# Editing a nanobody against a Mytilus C-type lectin domain

A tryptophan in a surface loop is the most distinctive residue of this site on a C-type lectin domain-containing protein from Mytilus. Other aromatic and aliphatic side chains share the site with it, along with acids, lysines and asparagines. The binder was a 115-residue nanobody. Every structure and effect described here is a model's prediction, and none has been checked by experiment.

Target sequence: MHRQLYVPPSCADCYSYATSTYRIIEDTVDWKTARNSCYNFGGKLVELETKEENEFIKDTLTYRNADATYYLGGYMFNANDGIRWITTPSQAMTFTDWAAGEPNNPITELCLGSYGPFKYQWIDLPCNWLKSYICEFQE

Starting nanobody: QVQLVESGGGLVQAGGSLRLSCAASGFTDNNYYGAWYRQAPGKEREWVAAIGPSGSSTKYADSVKGRFTISRDNAKNTVYLQMNSLKPEDTAVYYCYVDAEYTYWGQGTQVTVSA

Folding the sequences together gives this model.
């Protein structure tokens, strides 16, 4: 099945790096709603698979100076495997940027976020919390 | 209803210490991220320190590393900022910040460090 790539021609909250465009969405929703929203735009919740991509996102969020939490495309499908990218749930993450002492949330349904007060390093958080999010669009 | 109440601010001479407290009421558990921000007159609010739900994840602004310690007592739903070796440039209103289902801010407590 072919999915049409959608990248808005002009977007004030959009930022490009390599072959991807990222849209920073400050509206706060639960993780499932964020995931579905990104799909409806023709993209996905962002997956930060390399140090370079991750540093670009952290620099972008620092520039925006929002001090918020942003949902990423990571989800805990089962507790024994930890959080994985939703597009590759059978594979452990090879690159991570966990804040010191993270992940450590004791509940069983956890999602991945980038946390402003930890310099946008990663935290695990309940998926029903209302947070901003980042969509990724591949060219 | 969630409320954050800061206390422990005041006037202190350079080199002195203060301990700020942020009592978080209205939470049914301790599953929240805590932080302290500060705002000096005429400047933008700046992040100072942050702490995760268990207390094991901490992070500090470079300007306060080695002098300030963030901690929490989950039995009391309280986040602390121990401020040592205070300098005049630490003078600011200090705000408690909590990130959970929503983001919450306290009303602030004044810290004044005299030369």
């Amino acid at each position: 099945m072919h999915r049409q790539l959608y990248v808005p021609p002009s977007c004030a909250d959009c930022y490009s790096y390599a072959t991807s465009t990222y849209r920073i969405i400050e509206d706060t929703v639960d993780w499932k709603t964020a995931r579905n929203s990104c799909y409806n735009f023709g993209g996905k919740l962002v997956e930060l698979e390399t140090k370079e991509e991750n540093e670009f996102i952290k620099d972008t969020l620092t520039y925006r100076n929002a001090d918020a939490t942003y949902y990423l495309g990571g989800y805990m499908f089962n507790a024994n495997d930890g959080i994985r990218w939703i597009t590759t749930p059978s594979q452990a993450m090879t690159f991570t940027d966990w804040a010191a002492g993270e992940p450590n949330n004791p509940i069983t349904e956890l999602c991945l976020g980038s946390y402003g007060p930890f310099k946008y390093q990663w935290i695990d958080l309940p998926c029903n919390w209302l947070k901003s999010y980042i969509c990724e669009f591949q060219e | 209803q969630v409320q954050l109440v800061e206390s422990g601010g005041g006037l202190v001479q350079a080199g002195g210490s203060l301990r700020l407290s942020c009592a978080a009421s209205g939470f049914t558990d301790n599953n929240y991220y805590g932080a302290w921000y500060r705002q000096a007159p005429g400047k933008e609010r700046e992040w100072v320190a942050a702490i995760g739900p268990s207390g094991s994840s901490t992070k500090y602004a470079d300007s306060v590393k080695g002098r300030f310690t963030i901690s929490r007592d989950n039995a009391k739903n309280t986040v602390y900022l121990q401020m040592n070796s205070l300098k005049p440039e630490d003078t600011a209103v200090y705000y408690c910040y909590v990130d959970a289902e929503y983001t919450y801010w306290g009303q602030g407590t004044q810290v004044t460090v005299s030369a």

Residues are numbered sequentially along each chain, without an antibody numbering scheme, and belong to the nanobody unless marked as the target's.

In the starting model, Y33 of CDR1 lay among target Y115, F118, I123 and W129. CDR2 and framework W47 covered the target loop from P117 to K119, while CDR3 ran along target W129, L130 and K131. This design served as the current lead at the outset, and each round's edits were made on the current lead and judged against it.

## Round 1: N31T+Y33D

N31T+Y33D, both in CDR1, made binding far less likely by the model. N31 had hydrogen-bonded to target N105 and touched target W129. Y33 had filled the hydrophobic patch and hydrogen-bonded to target E102 and the backbone of target D124.

The variant had no reliable pose and was dropped. Aspartate is short and brings negative charge toward those acids, a plausible cause, although N31T may have contributed.

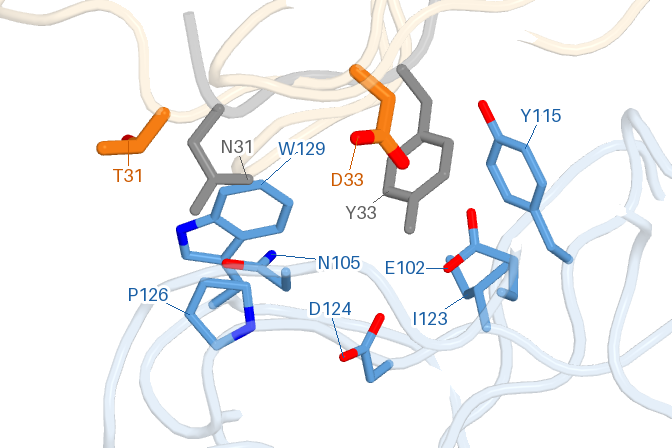
Y33D and N31T near target E102, N105, Y115 and W129, with old side chains in gray, new ones in orange and target residues in blue. Here and below, any dashes link polar atoms that lie close in one sampled model; the text goes by what most predictions agree on, which may be fewer bonds.

## Round 2: S57A

Predicted affinity held about level with S57A in CDR2. Serine had hydrogen-bonded to the backbone of target A100 and rested against target F118, and alanine kept only the latter contact. The hydrogen bond was apparently worth little, as is common where water can substitute. The current lead kept serine.

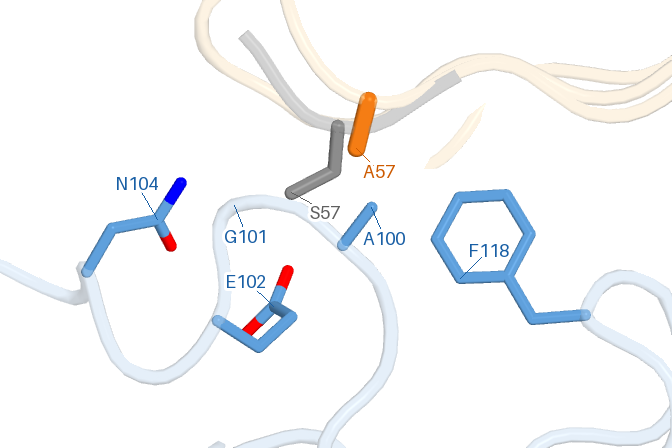
S57A beside target A100 and F118.

## Round 3: P53R+E101I

P53R+E101I brought a large increase in predicted affinity. In CDR2, proline had only grazed target E102, whereas arginine lay along target N104 and N105 and hydrogen-bonded to both the side chain and backbone of N104. Its long, donor-rich side chain suits such a polar loop.

In CDR3, I101 preserved glutamate's packing against target W129 and its backbone hydrogen bond to target L130, while removing a charge beside the ring. Framework Y37 also gained a hydrogen bond to target D67. The credit could not be divided between the edits, and both entered the current lead.

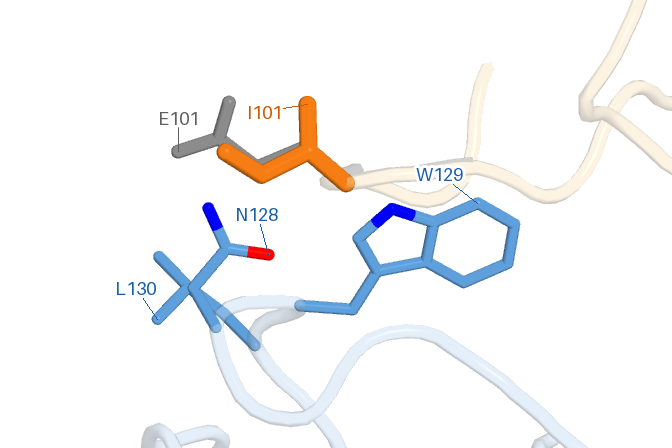
E101I beside target N128, W129 and L130.

## Round 4: Y32H

With Y32H in CDR1, predicted affinity decreased sharply. Tyrosine had scarcely reached target W129, and histidine made no lasting contact. The pose shifted, separating Y33 from target W129 and breaking the bonds from framework Y37 and R45 to target D67.

Y32 may therefore support the binding loops, a role that its own target contacts would not reveal. It was retained.

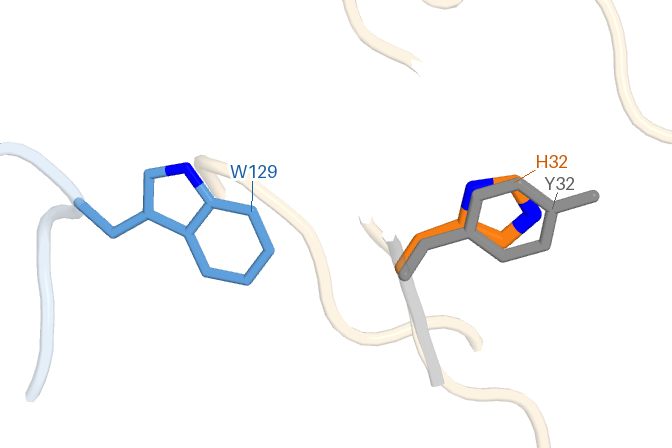
Y32H near target W129.

## Round 5: N31L+A100I

The model rated N31L+A100I far less likely to bind. The nanobody adopted a different pose, in which L31 of CDR1 had no stable contact to replace asparagine's with target N105 and W129. In CDR3, A100 had touched target W129 and bonded through its backbone to target K131, but the backbone of I100 bonded to target K119 instead.

Losing a polar contact or adding a branched side chain could each have upset the fit. Neither edit was kept.

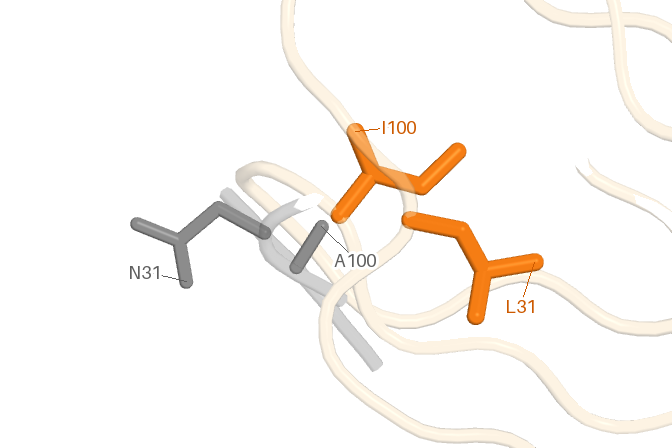
A100I and N31L, with the old binder laid onto the new pose and no target residue close enough to draw.

## Round 6: K59M+A100Y

K59M+A100Y left predicted affinity essentially unchanged. In CDR2, methionine gave up lysine's hydrogen bond to target Q121, stayed against target F118 and added contact with target K119. Y100 in CDR3 made the same contacts as alanine, although Y33 lost touch with target W129.

Position 100 could evidently hold a large ring, so size alone would not explain the previous round. The current lead stayed as it was.

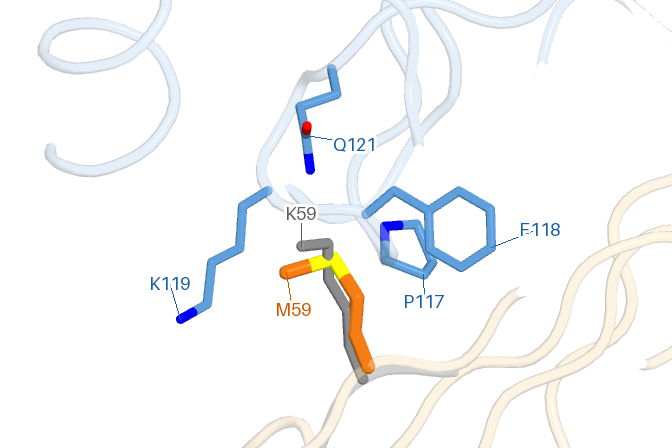
K59M near target F118, K119 and Q121.

## Round 7: I51V+R53S

A steep decrease in predicted affinity followed I51V+R53S in CDR2. Position 51 only brushed target F118 with either side chain. Serine at 53, however, fell almost out of reach of target N104, losing arginine's hydrogen bonds and its packing along the asparagines.

That loss is the likelier explanation, though an internal effect of I51V cannot be excluded. The pair was discarded.

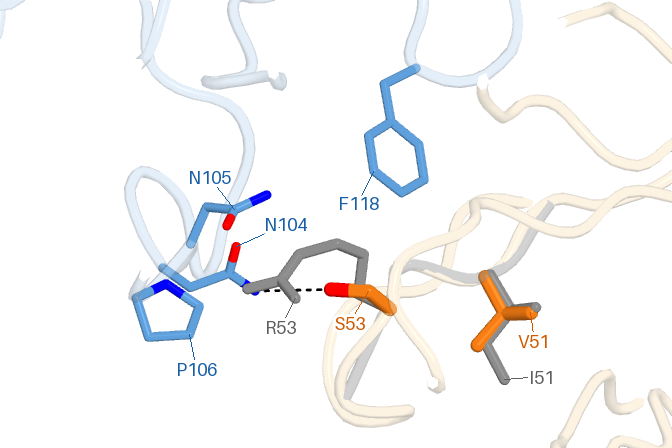
R53S and I51V with target N104, N105 and F118.

## Round 8: I101R

I101R in CDR3 increased predicted affinity. Like isoleucine, arginine lay against target W129 and kept the backbone bond to target L130, but it also hydrogen-bonded to the backbone of target N128. Arginine can offer an aliphatic stem to a ring while its tip reaches a carbonyl, which probably explains the gain.

The improvement came despite Y37 and R45 losing their bonds to target D67. R101 joined the current lead.

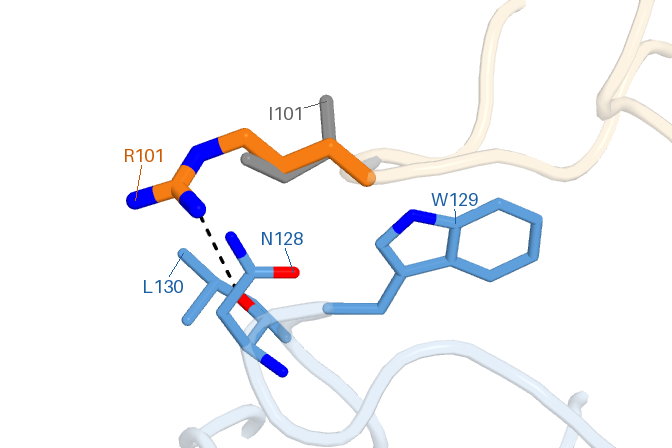
I101R alongside target N128, W129 and L130.

## Round 9: Y33V+T103N

Binding became much less likely, by the model, with Y33V+T103N. No dependable pose emerged, and the pair was dropped. T103 in CDR3 had made only glancing contact with target K131, so suspicion falls mainly on the loss of Y33 from CDR1. Valine is hydrophobic but probably too short to span target Y115, F118 and I123.

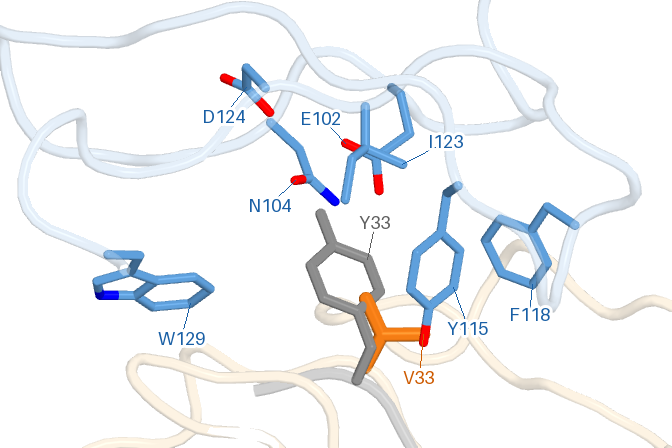
Y33V with target E102, Y115, F118 and I123.

## Round 10: K59L+D99M

Predicted affinity increased with K59L+D99M. Leucine in CDR2 exchanged the hydrogen bond to target Q121 for contact with target K119, while remaining against target F118.

In CDR3, aspartate had touched target Y115, hydrogen-bonded to target T69 and formed a salt bridge with target K131. Methionine surrendered both polar interactions and nestled against target Y115, W129 and K131. Shielding a carboxylate from water is costly, so a flexible nonpolar chain may suit this spot better. Elsewhere, R45 regained its salt bridge to target D67 and the R101 backbone bonded to target K131, while Y33 lost contact with target W129. Both edits were carried forward.

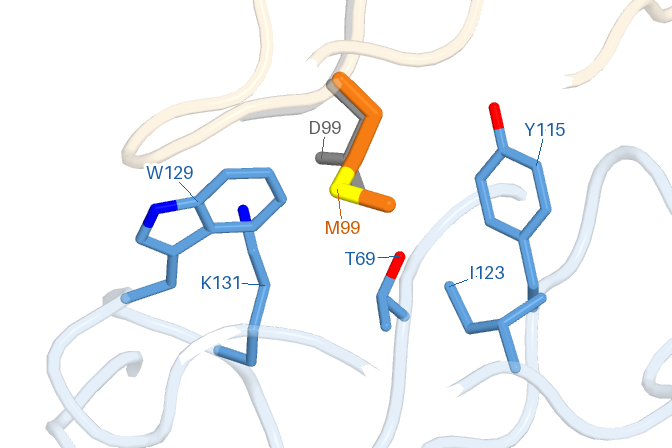
D99M among target T69, Y115, W129 and K131.

## Round 11: Y33E+Y102F

Y33E+Y102F caused a large decrease in predicted affinity. F102 in CDR3 leaned on target L130 just as tyrosine had. E33 in CDR1 kept only the packing against target Y115 and placed its negative charge close to target E102, formerly a hydrogen-bond partner.

Repulsion and lost packing probably outweighed a new salt bridge between R53 and target D124. The current lead was unchanged.

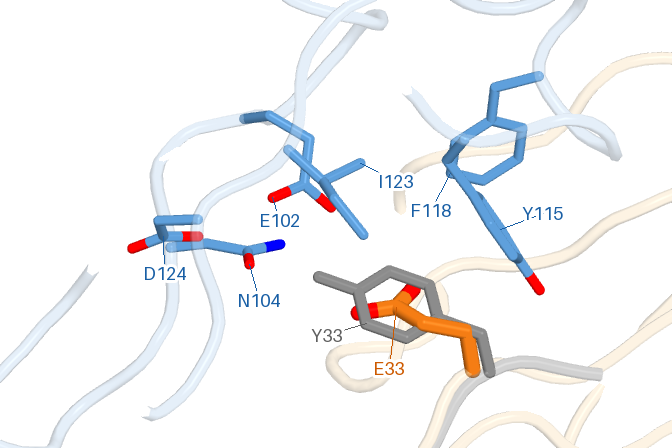
Y33E near target E102, Y115 and D124.

## Round 12: A50S+R53G

For A50S+R53G in CDR2, predicted affinity decreased. Serine maintained alanine's contacts with target P117 and F118 and added a hydrogen bond to the P117 backbone. Glycine, lacking a side chain, lost arginine's hold on target N104 and N105.

As in round 7, removing R53 accompanied a decline, though again alongside another edit. Neither change was adopted.

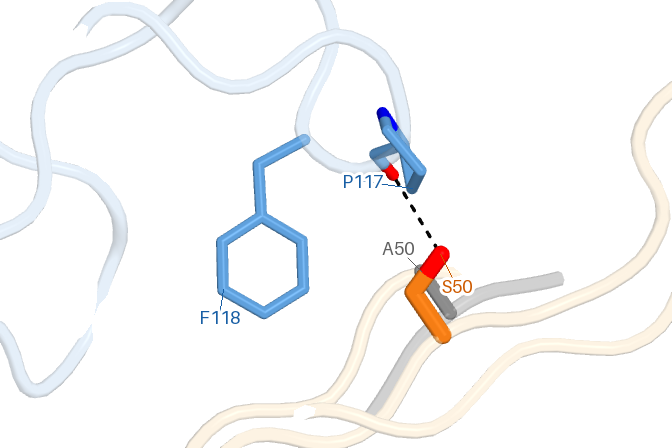
A50S against target P117 and F118.

## Round 13: L59K

Restoring lysine in CDR2 with L59K made no appreciable difference to predicted affinity. The hydrogen bond to target Q121 returned, contact with target K119 disappeared, and contact with target F118 persisted.

This reversal points to D99M as the main source of the gain in round 10. The current lead retained L59.

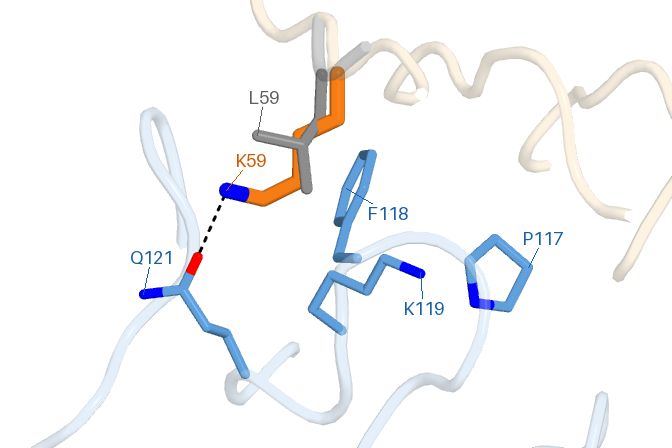
L59K beside target F118, K119 and Q121.

## Round 14: Y33M+Y102T

The Y33M+Y102T variant was about as likely to bind as the current lead, by the model. Methionine in CDR1 lost tyrosine's contacts with target E102 but still reached target Y115, F118 and I123. T102 in CDR3 still touched target L130, and R53 traded some of its contact with target N104 for a salt bridge to target E102.

Considered with aspartate, valine and glutamate, methionine suggests that position 33 needs nonpolar reach more than a ring or hydroxyl. The edits were not carried forward.

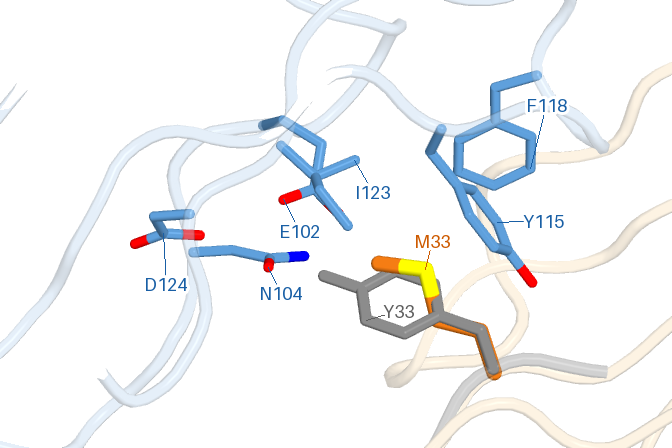
Y33M among target E102, Y115, F118 and I123.

## Round 15: Y33E+L59K

Predicted affinity decreased greatly with Y33E+L59K. K59 in CDR2 touched target F118 and K119 as leucine had. E33 in CDR1 again sat near the like charge of target E102 and lost target F118 and I123, while R53 loosened from target N104.

Because L59K alone had been neutral, Y33E was the probable cause. The pair was set aside.

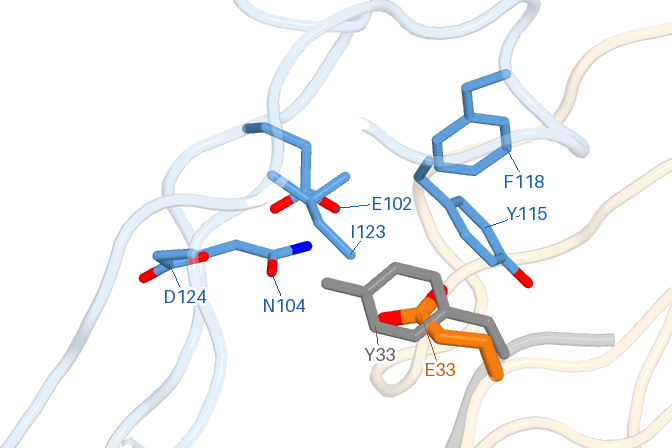
Y33E with target E102, Y115, F118 and I123.

## Round 16: S54V

S54V in CDR2 hardly moved predicted affinity. Serine and valine both merely skimmed target N104, so the added hydrophobic surface presumably had little to cover. Serine remained in the current lead.

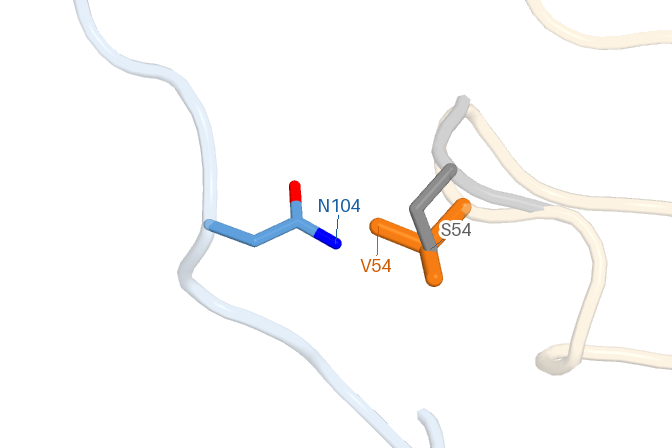
S54V near target N104.

## Round 17: M99F+R101I

M99F+R101I, both in CDR3, produced a marked decrease in predicted affinity. Phenylalanine kept methionine's partners and also touched target T69, I123 and L125, but A35 lost contact with target P117. I101 forfeited the hydrogen bond to the backbone of target N128.

Round 8 suggests that losing R101 accounts for part of the drop. The rigid ring may also have crowded the interface, since more contact need not mean a better fit. Both edits were dropped.

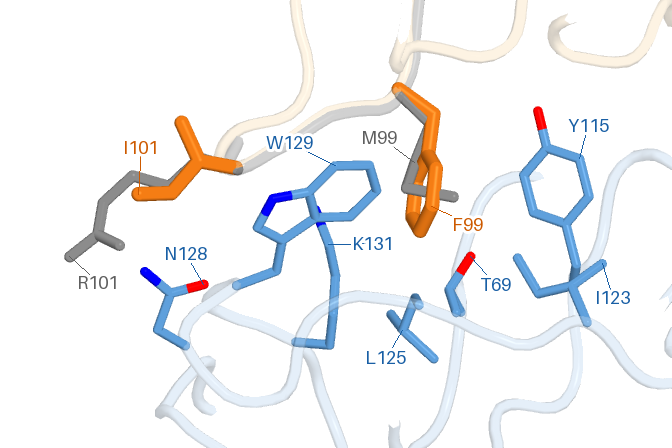
M99F and R101I with target Y115, I123, N128 and W129.

## Round 18: A50I+T103Y

By the model, A50I+T103Y was far less likely to bind. I50 in CDR2 touched target P117 and F118 as alanine had. Y103 in CDR3 went beyond threonine's slight contact, packing against target A68 and K131 and hydrogen-bonding to the backbone of target T69.

However, A35 lost target P117, and framework E44 and R45 lost their bonds to target N65 and D67. Either larger side chain may have wedged the surfaces apart, and neither was kept.

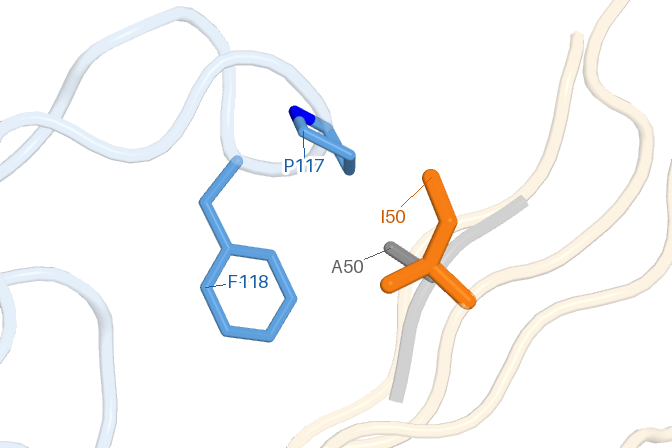
A50I against target P117 and F118.

## What this target wants from a binder

The best design was the one from round 10, differing from the start by P53R+K59L+D99M+E101R. Its interface was modelled with confidence, and its predicted affinity was far above that of the starting nanobody.

Best design: QVQLVESGGGLVQAGGSLRLSCAASGFTDNNYYGAWYRQAPGKEREWVAAIGRSGSSTLYADSVKGRFTISRDNAKNTVYLQMNSLKPEDTAVYYCYVMARYTYWGQGTQVTVSA

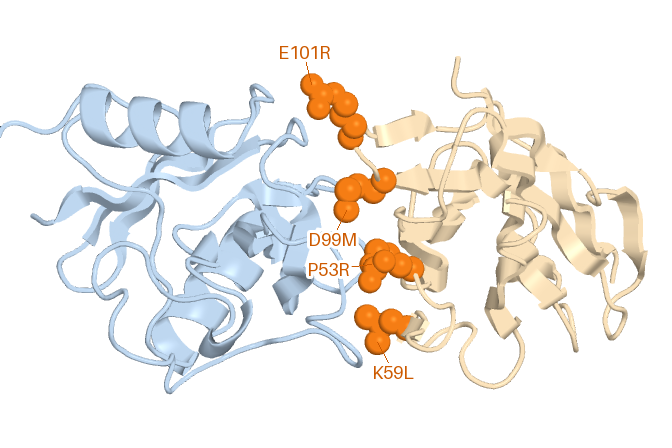
The whole final complex, with the target in pale blue, the binder in pale orange and side chains that differ from the start as orange spheres.

The predictions favor a hydrophobic center with arginines reaching into the surrounding loops. Position 33 needs a long, uncharged side chain, tyrosine or methionine, against target Y115, F118 and I123. Position 99 favors methionine among target Y115, W129 and K131. Arginine suits position 53, along target N104 and N105, and position 101, where it lies against target W129 and reaches the backbone of target N128.

Framework Y37, E44, R45 and W47 completed the modelled interface around target N65, D67 and P117, but were never varied. Positions 54, 57, 59 and 102 tolerated the changes seen in neutral variants, as did position 100 with tyrosine.

The predictions argue against acidic or short residues at 33, shortening R53, and replacing Y32 with histidine. They also suggest keeping N31 and being cautious with added bulk at 50 and 103, isoleucine at 100 and phenylalanine at 99, although these changes were only tried in pairs.